Client: What surface of the target does this minibinder cover?

Consultant: A patch of helices and adjoining loops on a VapC family toxin, from a type II toxin-antitoxin system of the Rhizobium/Agrobacterium group.

Client: The target sequence is MRPAGPIYLNTNVLISLGEAGSLIGRQLLQMIALQKPDDAPVFLTSRLAFAELMVKPLREKDSVMASLYSAWAMSSPWLCVCEVDDRVLDLAALLRAGASRVKLPDAIHLACAIVHKCPLFMTFDLALQAVPVLDHPFLGPVDMAPLSIIRPDDTSLTALLESLSS

My 76-residue starting binder is SEEAIREMEELLERLVRSPPSFENFAEAVRAADRIVERYGLSERTALHLYFALLHAWGTGSPSRGKELSRLAIESD

Backbone model:
């Protein structure tokens, strides 16, 4: 069964996609290659991810990687890059208030995925286990579409590839 | 080499001028694989060439893909 929307990629997953030689990176490229011409992008991320990605190539003056990441940030058929707007920031504050262990950058990534109704959030971070049920202290329960957090390992990516191929 | 760069630039232009279809994109990827093999380019370079093709396919413009390809091949 294909996912009901795009898969959100946390920054550390985008780093893996840009580094050749890994099984994980190859599997992510295969998911991109399975897209049909009229499909929405298989992956989604946020403008915040690019602030995080660009640190290393800028520090190391790696013009090749900087050019690659800049091209990803533009419109593409495989990656939707969402703005970090007021809706996202308000939800990120609520996520962090309700779960003090969630750092603000992670809360912004989660908020982007929730606002854009991503069914899956892909990250290597072991501390991110589940999205908490949110209750706004002044407005009451927050209605959210379900979001599952997955780690990109061989088993999970193989299952995703099979579901996209059917 | 400069020959590999020219082959990639021609491939990117053909892809952009072709009707936008998954089959035309998939064929372009196979053509890039042949360029990688012919010129002994690294897996890192191959990855950048695939993303160059993805960018050109999605935007309808070969210019950023040509820039990415040149940088990657010159750095190989």
């Amino acid at each position: 069964m294909r996912p009901a929307g795009p898969i959100y990629l946390n920054t550390n997953v985008l780093i893996s996609l840009g580094e050749a030689g890994s099984l994980i990176g190859r599997q992510l490229l295969q998911m991109i290659a399975l897209q049909k011409p009229d499909d929405a992008p298989v992956f989604l991320t946020s403008r915040l991810a690019f602030a995080e990605l660009m640190v290393k190539p800028l520090r190391e003056k790696d013009s090749v990687m900087a050019s690659l990441y800049s091209a990803w940030a533009m419109s593409s058929p495989w990656l939707c890059v969402c703005e970090v707007d007021d809706r996202v920031l308000d939800l990120a504050a609520l996520l962090r208030a309700g779960a003090s262990r969630v750092k603000l950058p992670d809360a912004i990534h989660l908020a982007c995925a929730i606002v854009h109704k991503c069914p899956l959030f892909m990250t290597f971070d072991l501390a991110l286990q589940a999205v908490p049920v949110l209750d706004h202290p002044f407005l009451g329960p927050v209605d959210m579409a379900p979001l599952s957090i997955i780690r990109p390992d061989d088993t999970s990516l193989t299952a995703l590839l099979e579901s996209l191929s059917s | 080499s400069e020959e590999a760069i020219r082959e990639m630039e021609e491939l990117l232009e053909r892809l952009v001028r072709s009707p936008p279809s998954f089959e035309n994109f998939a064929e372009a990827v196979r053509a890039a694989d042949r360029i990688v093999e012919r010129y002994g380019l690294s897996e890192r370079t191959a990855l950048h060439l695939y993303f160059a093709l993805l960018h050109a396919w999605g935007t309808g413009s070969p210019s950023r893909g040509k820039e990415l390809s040149r940088l990657a091949i010159e750095s190989d």

Consultant: All structures and binding effects here are computed predictions, not laboratory measurements. Each mutant changes the working design, meaning the best binder so far, and is compared with it.

Client: Does L54F improve binding?

Consultant: No, predicted binding declines. This puts an aromatic ring in binder helix 3, but neither the start nor the mutant has a reliable placement on the target, so contacts cannot explain why.

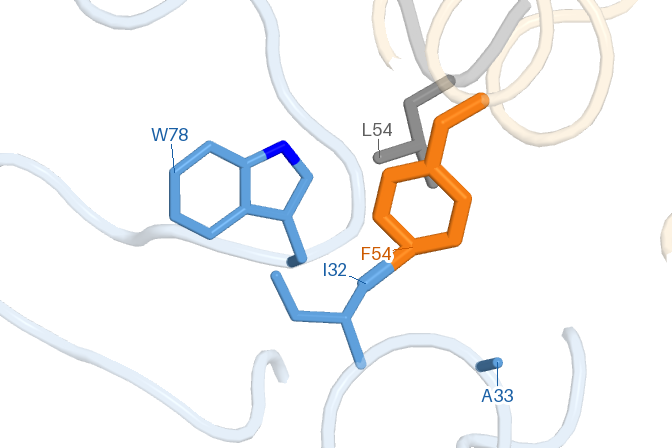
L54F, with the old side chain gray, the new one orange, and target I32, A33 and W78 blue. Dashes in these pictures mark polar contacts in a single prediction; only those that persist from model to model count as bonds in the text.

Client: So if I introduce L54Y, does binding go down?

Consultant: Yes, it is predicted to drop. Placement is still uncertain, and neither aromatic replacement matches leucine here.

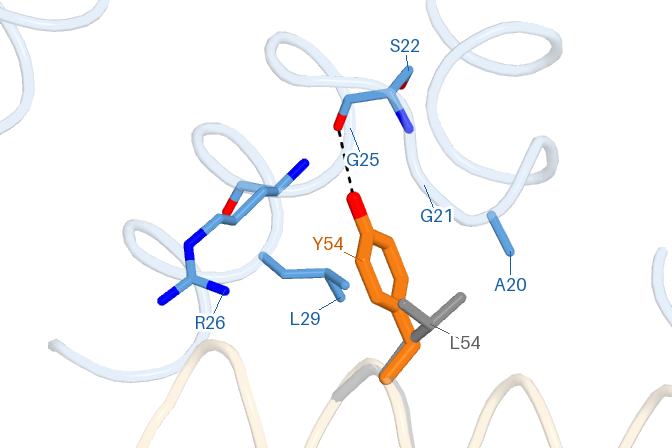
L54Y near target A20, R26 and L29, with the old binder laid onto the new pose.

Client: Does binding get worse or better with P20I?

Consultant: Worse, the prediction says. Losing proline may loosen this binder loop, though there is no dependable interface to support that guess.

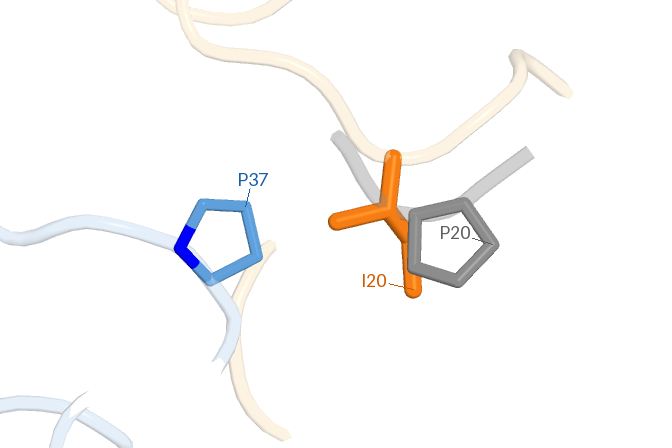
P20I beside target P37.

Client: Is L47V/F51H an upgrade?

Consultant: No, more of a predicted sidegrade. Helix 3 gets a smaller hydrophobic side chain and a more polar ring, and docking stays unresolved. Neither change is kept.

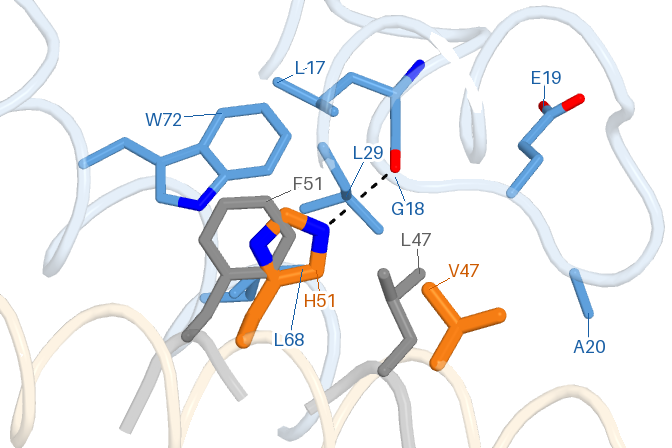
L47V/F51H with target L17, E19, L29 and W72.

Client: How does R44I/H48L compare with the working design?

Consultant: It is expected to underperform. Making both helix 3 positions hydrophobic yields no settled pose, and their effects cannot be separated.

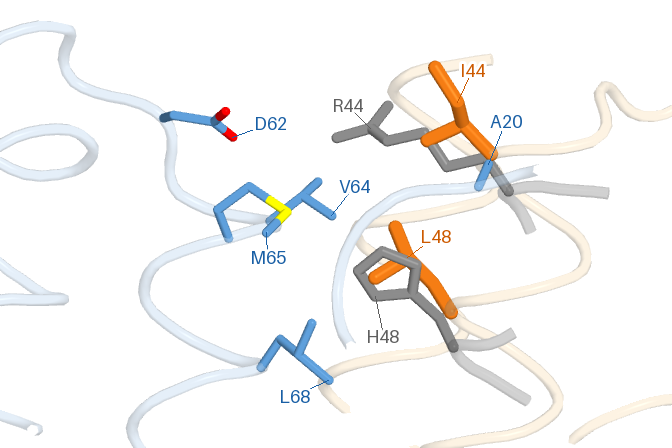
R44I/H48L with target D62, V64 and L68.

Client: Does R44D improve binding?

Consultant: No, modelled binding declines. The charge flips from positive to negative, but there are no trustworthy contacts to compare.

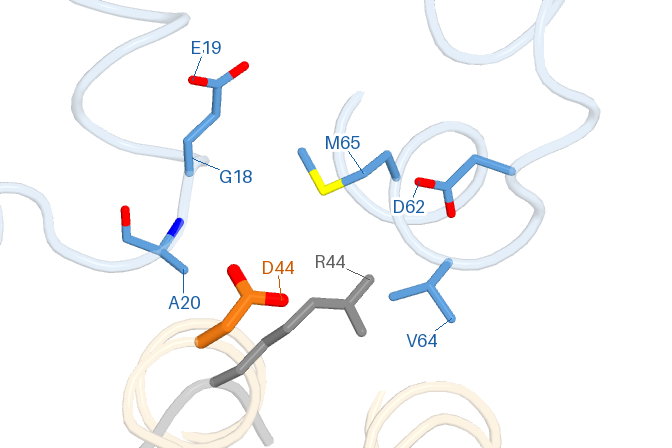
R44D near target E19, D62 and V64.

Client: If I introduce R44V/E67Y, does binding go down?

Consultant: Yes, it drops in the prediction. Helices 3 and 4 each lose a charge, with placement still unclear. Every mutant replacing binder R44 fares worse, hinting that arginine is useful there.

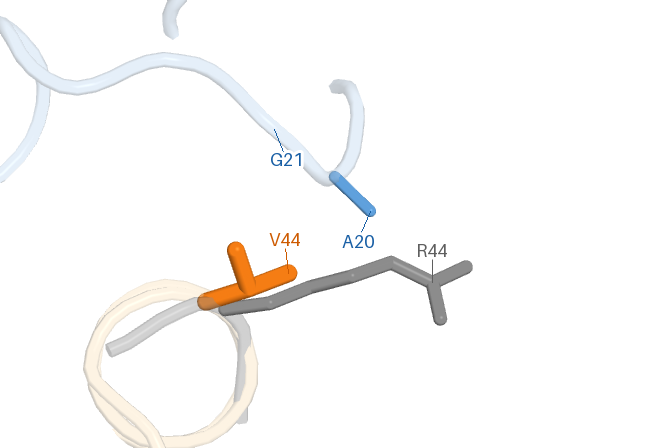
R44V near target A20 and G21, with the old binder overlaid on the new pose.

Client: Is binding worse or better with H48Y?

Consultant: Most likely neither, as modelled. The larger ring leaves the binder's position unsettled, so histidine stays.

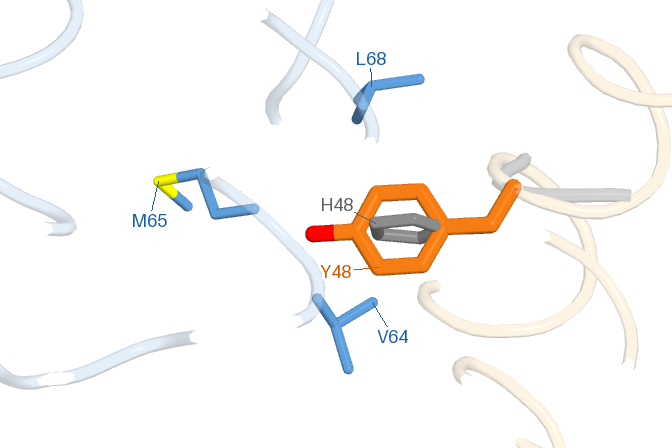
H48Y with target V64, M65 and L68.

Client: Is L47F/R64H an upgrade?

Consultant: No, a predicted downgrade. Helix 3 gains bulk and helix 4 loses an arginine, but no reliable pose shows which matters.

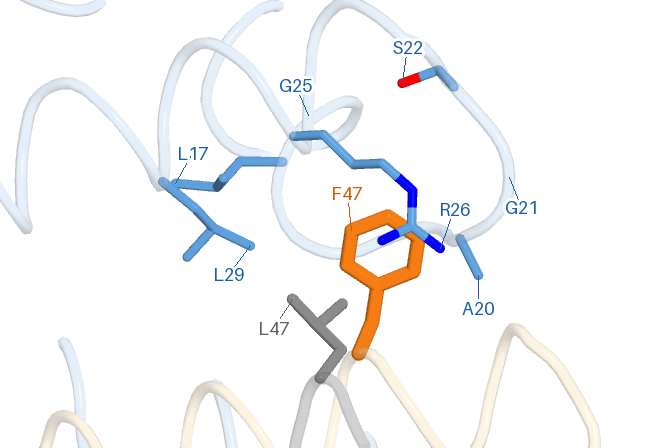
L47F with target L17, A20, R26 and L29.

Client: Evaluate L71W against the working design.

Consultant: It probably underperforms, going by the prediction. With this bulky ring on helix 4, docking remains too uncertain to suggest a cause.

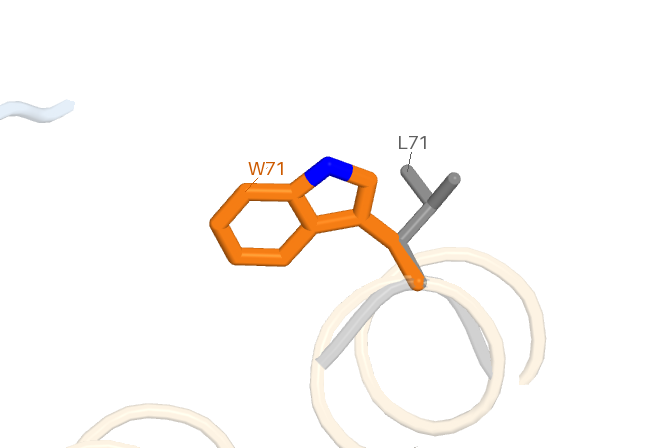
L71W, with the old binder laid onto the new pose and no target residue near enough to draw.

Client: Does W57R improve binding?

Consultant: Yes, predicted binding improves greatly, and this becomes the working design. The binder now has a credible pose, yet the new arginine on helix 3 makes no consistent target contact. Perhaps replacing a large hydrophobic ring with a charge discourages competing arrangements, but the contacts do not explain the gain.

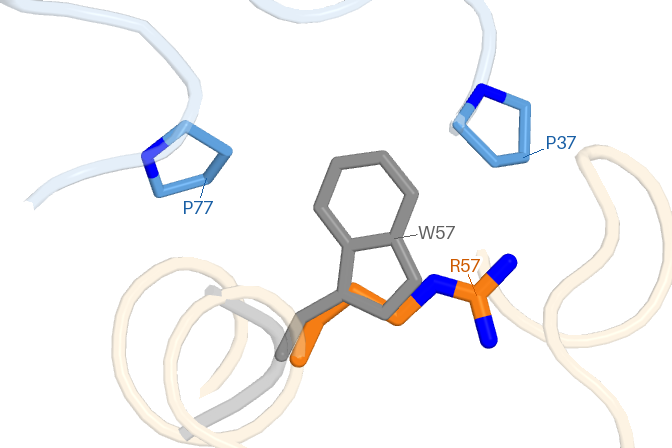
W57R with target P37 and P77.

Client: So if I add H48I, does binding go down?

Consultant: No, it is predicted to go up, so the change is kept. On helix 3, histidine touches target V64 and L68, whereas isoleucine touches only V64. Binder R44 gains contact with target V64, and binder Y50 with target L29, while binder L68 leaves target A71. A branched, nonpolar side chain may fit the valine better and let its neighbours settle.

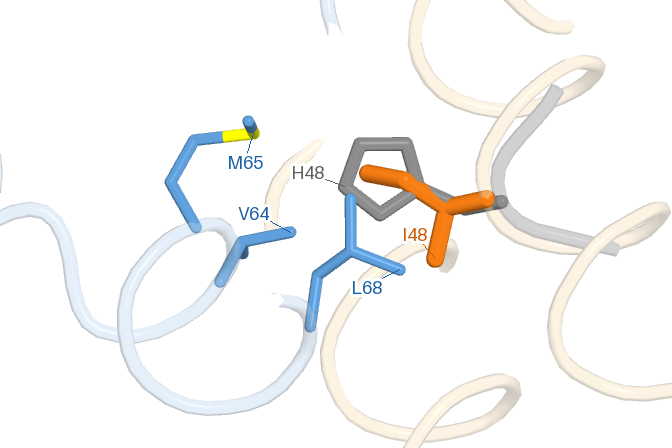
H48I with target V64, M65 and L68.

Client: Does binding get worse or better with F51W/E74R?

Consultant: Better, by the prediction, and both changes carry forward. Binder F51, on helix 3, sits among target L17, L29, L68, W72 and W78. Tryptophan keeps those hydrophobic contacts and, having a ring NH, adds a hydrogen bond to the backbone of target L17. Binder L54 and R57 also reach target A33. Position 74 on helix 4 has no lasting contact before or after, so tryptophan is the likelier contributor, though no mutant isolates it.

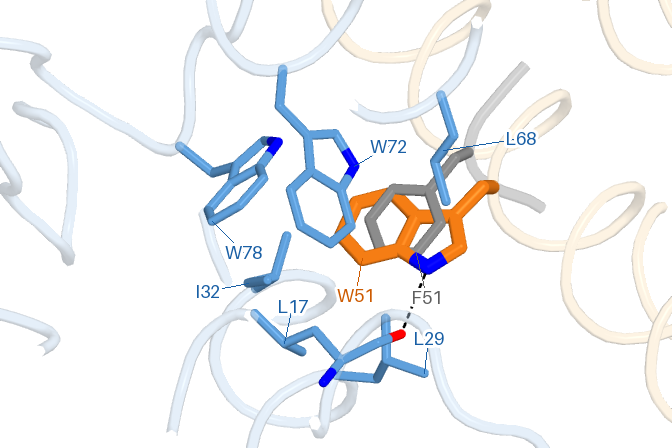
F51W among target L17, L29, I32, L68, W72 and W78.

Client: Is R64V an upgrade?

Consultant: No, a large predicted downgrade. Binder R64 on helix 4 rests against target A71, and with valine the whole binder loses its reliable placement. Arginine's reach or charge may help hold that arrangement, so it stays.

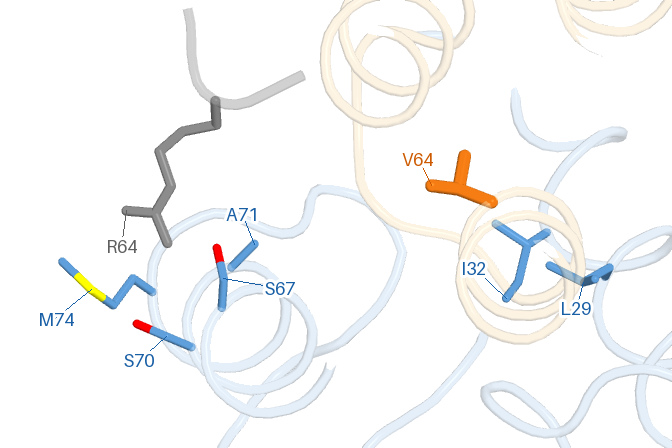
R64V near target S67, S70, A71 and M74, with the mutant laid onto the earlier design's pose.

Client: How does V29A/Y50V compare with the working design?

Consultant: It is expected to outperform it, and both changes are kept. Binder position 29, on helix 2, has no stable target contact either way. On helix 3, V50 retains tyrosine's contact with target L29. Binder F22 and F25 now meet target A33, and binder L54 meets target L29. Smaller side chains may allow a closer fit, though neither change can take the credit alone.

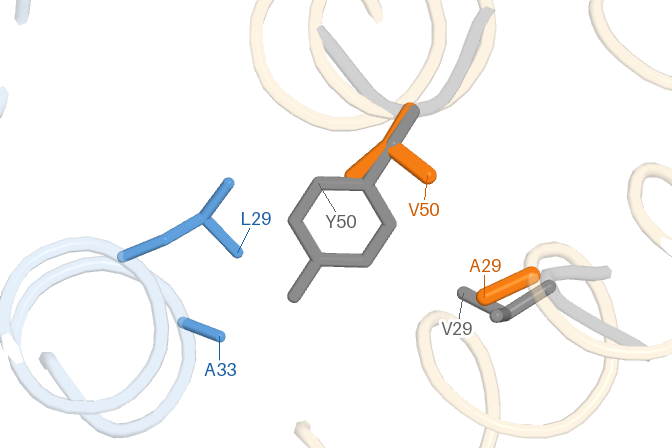
V29A/Y50V with target L29 and A33.

Client: Does R57W improve binding at this point?

Consultant: No, predicted binding declines. By now binder R57 touches target A33 and hydrogen-bonds to the backbone of target I32 and A33. Tryptophan still touches A33 but loses those bonds. Binder F22 also parts from target L34, and binder V50 from target L29. This suggests arginine helps anchor that edge of the interface.

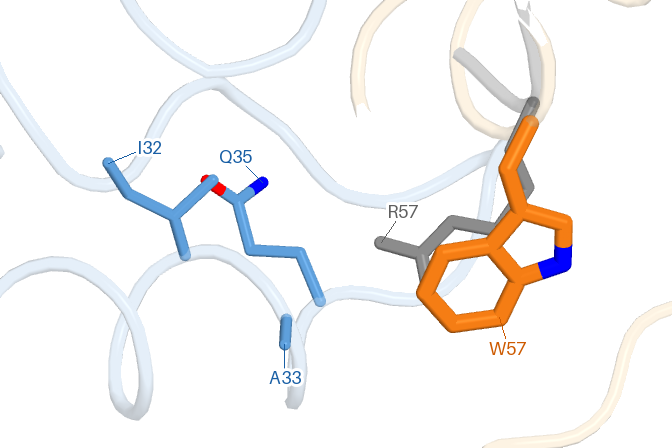
R57W with target I32, A33 and Q35.

Client: Which design is best overall?

Consultant: The one carrying V29A/H48I/Y50V/F51W/W57R/E74R. It is predicted to bind far better than the start, with a confidently modelled interface. Its sequence is SEEAIREMEELLERLVRSPPSFENFAEAARAADRIVERYGLSERTALILVWALLHARGTGSPSRGKELSRLAIRSD

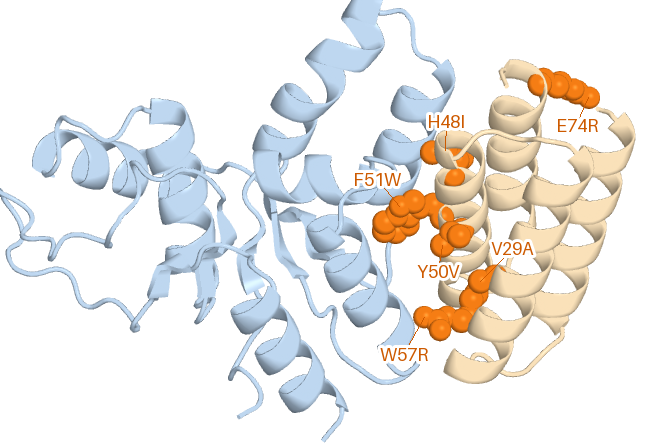
The final complex, with the target pale blue, the binder pale orange, and side chains that differ from the start as orange spheres.

Client: What does this target want from a binder?

Consultant: The predictions favor a hydrophobic face on helix 3, bordered by arginines. At its centre, binder W51 lies among the target's leucines and tryptophans while bonding to the backbone of target L17. Aliphatic side chains surround it: binder L47 against target G18 and E19, I48 against target V64, V50 against target L29, and L54 against target L29, I32 and A33.

At the borders, binder R57 bonds to the target backbone, R44 forms a salt bridge with target D62, and R64 leans on target A71. Binder F22 and F25 on helix 2 cover target A33, while binder L68 and L71 on helix 4 lie along the target helix from S63 to L68.

The predictions disfavor tryptophan at binder position 57 and, strongly, valine at 64. They also weigh against replacing binder R44, or placing aromatics at 54, isoleucine at 20 or tryptophan at 71, although those comparisons involve binders whose placement is uncertain.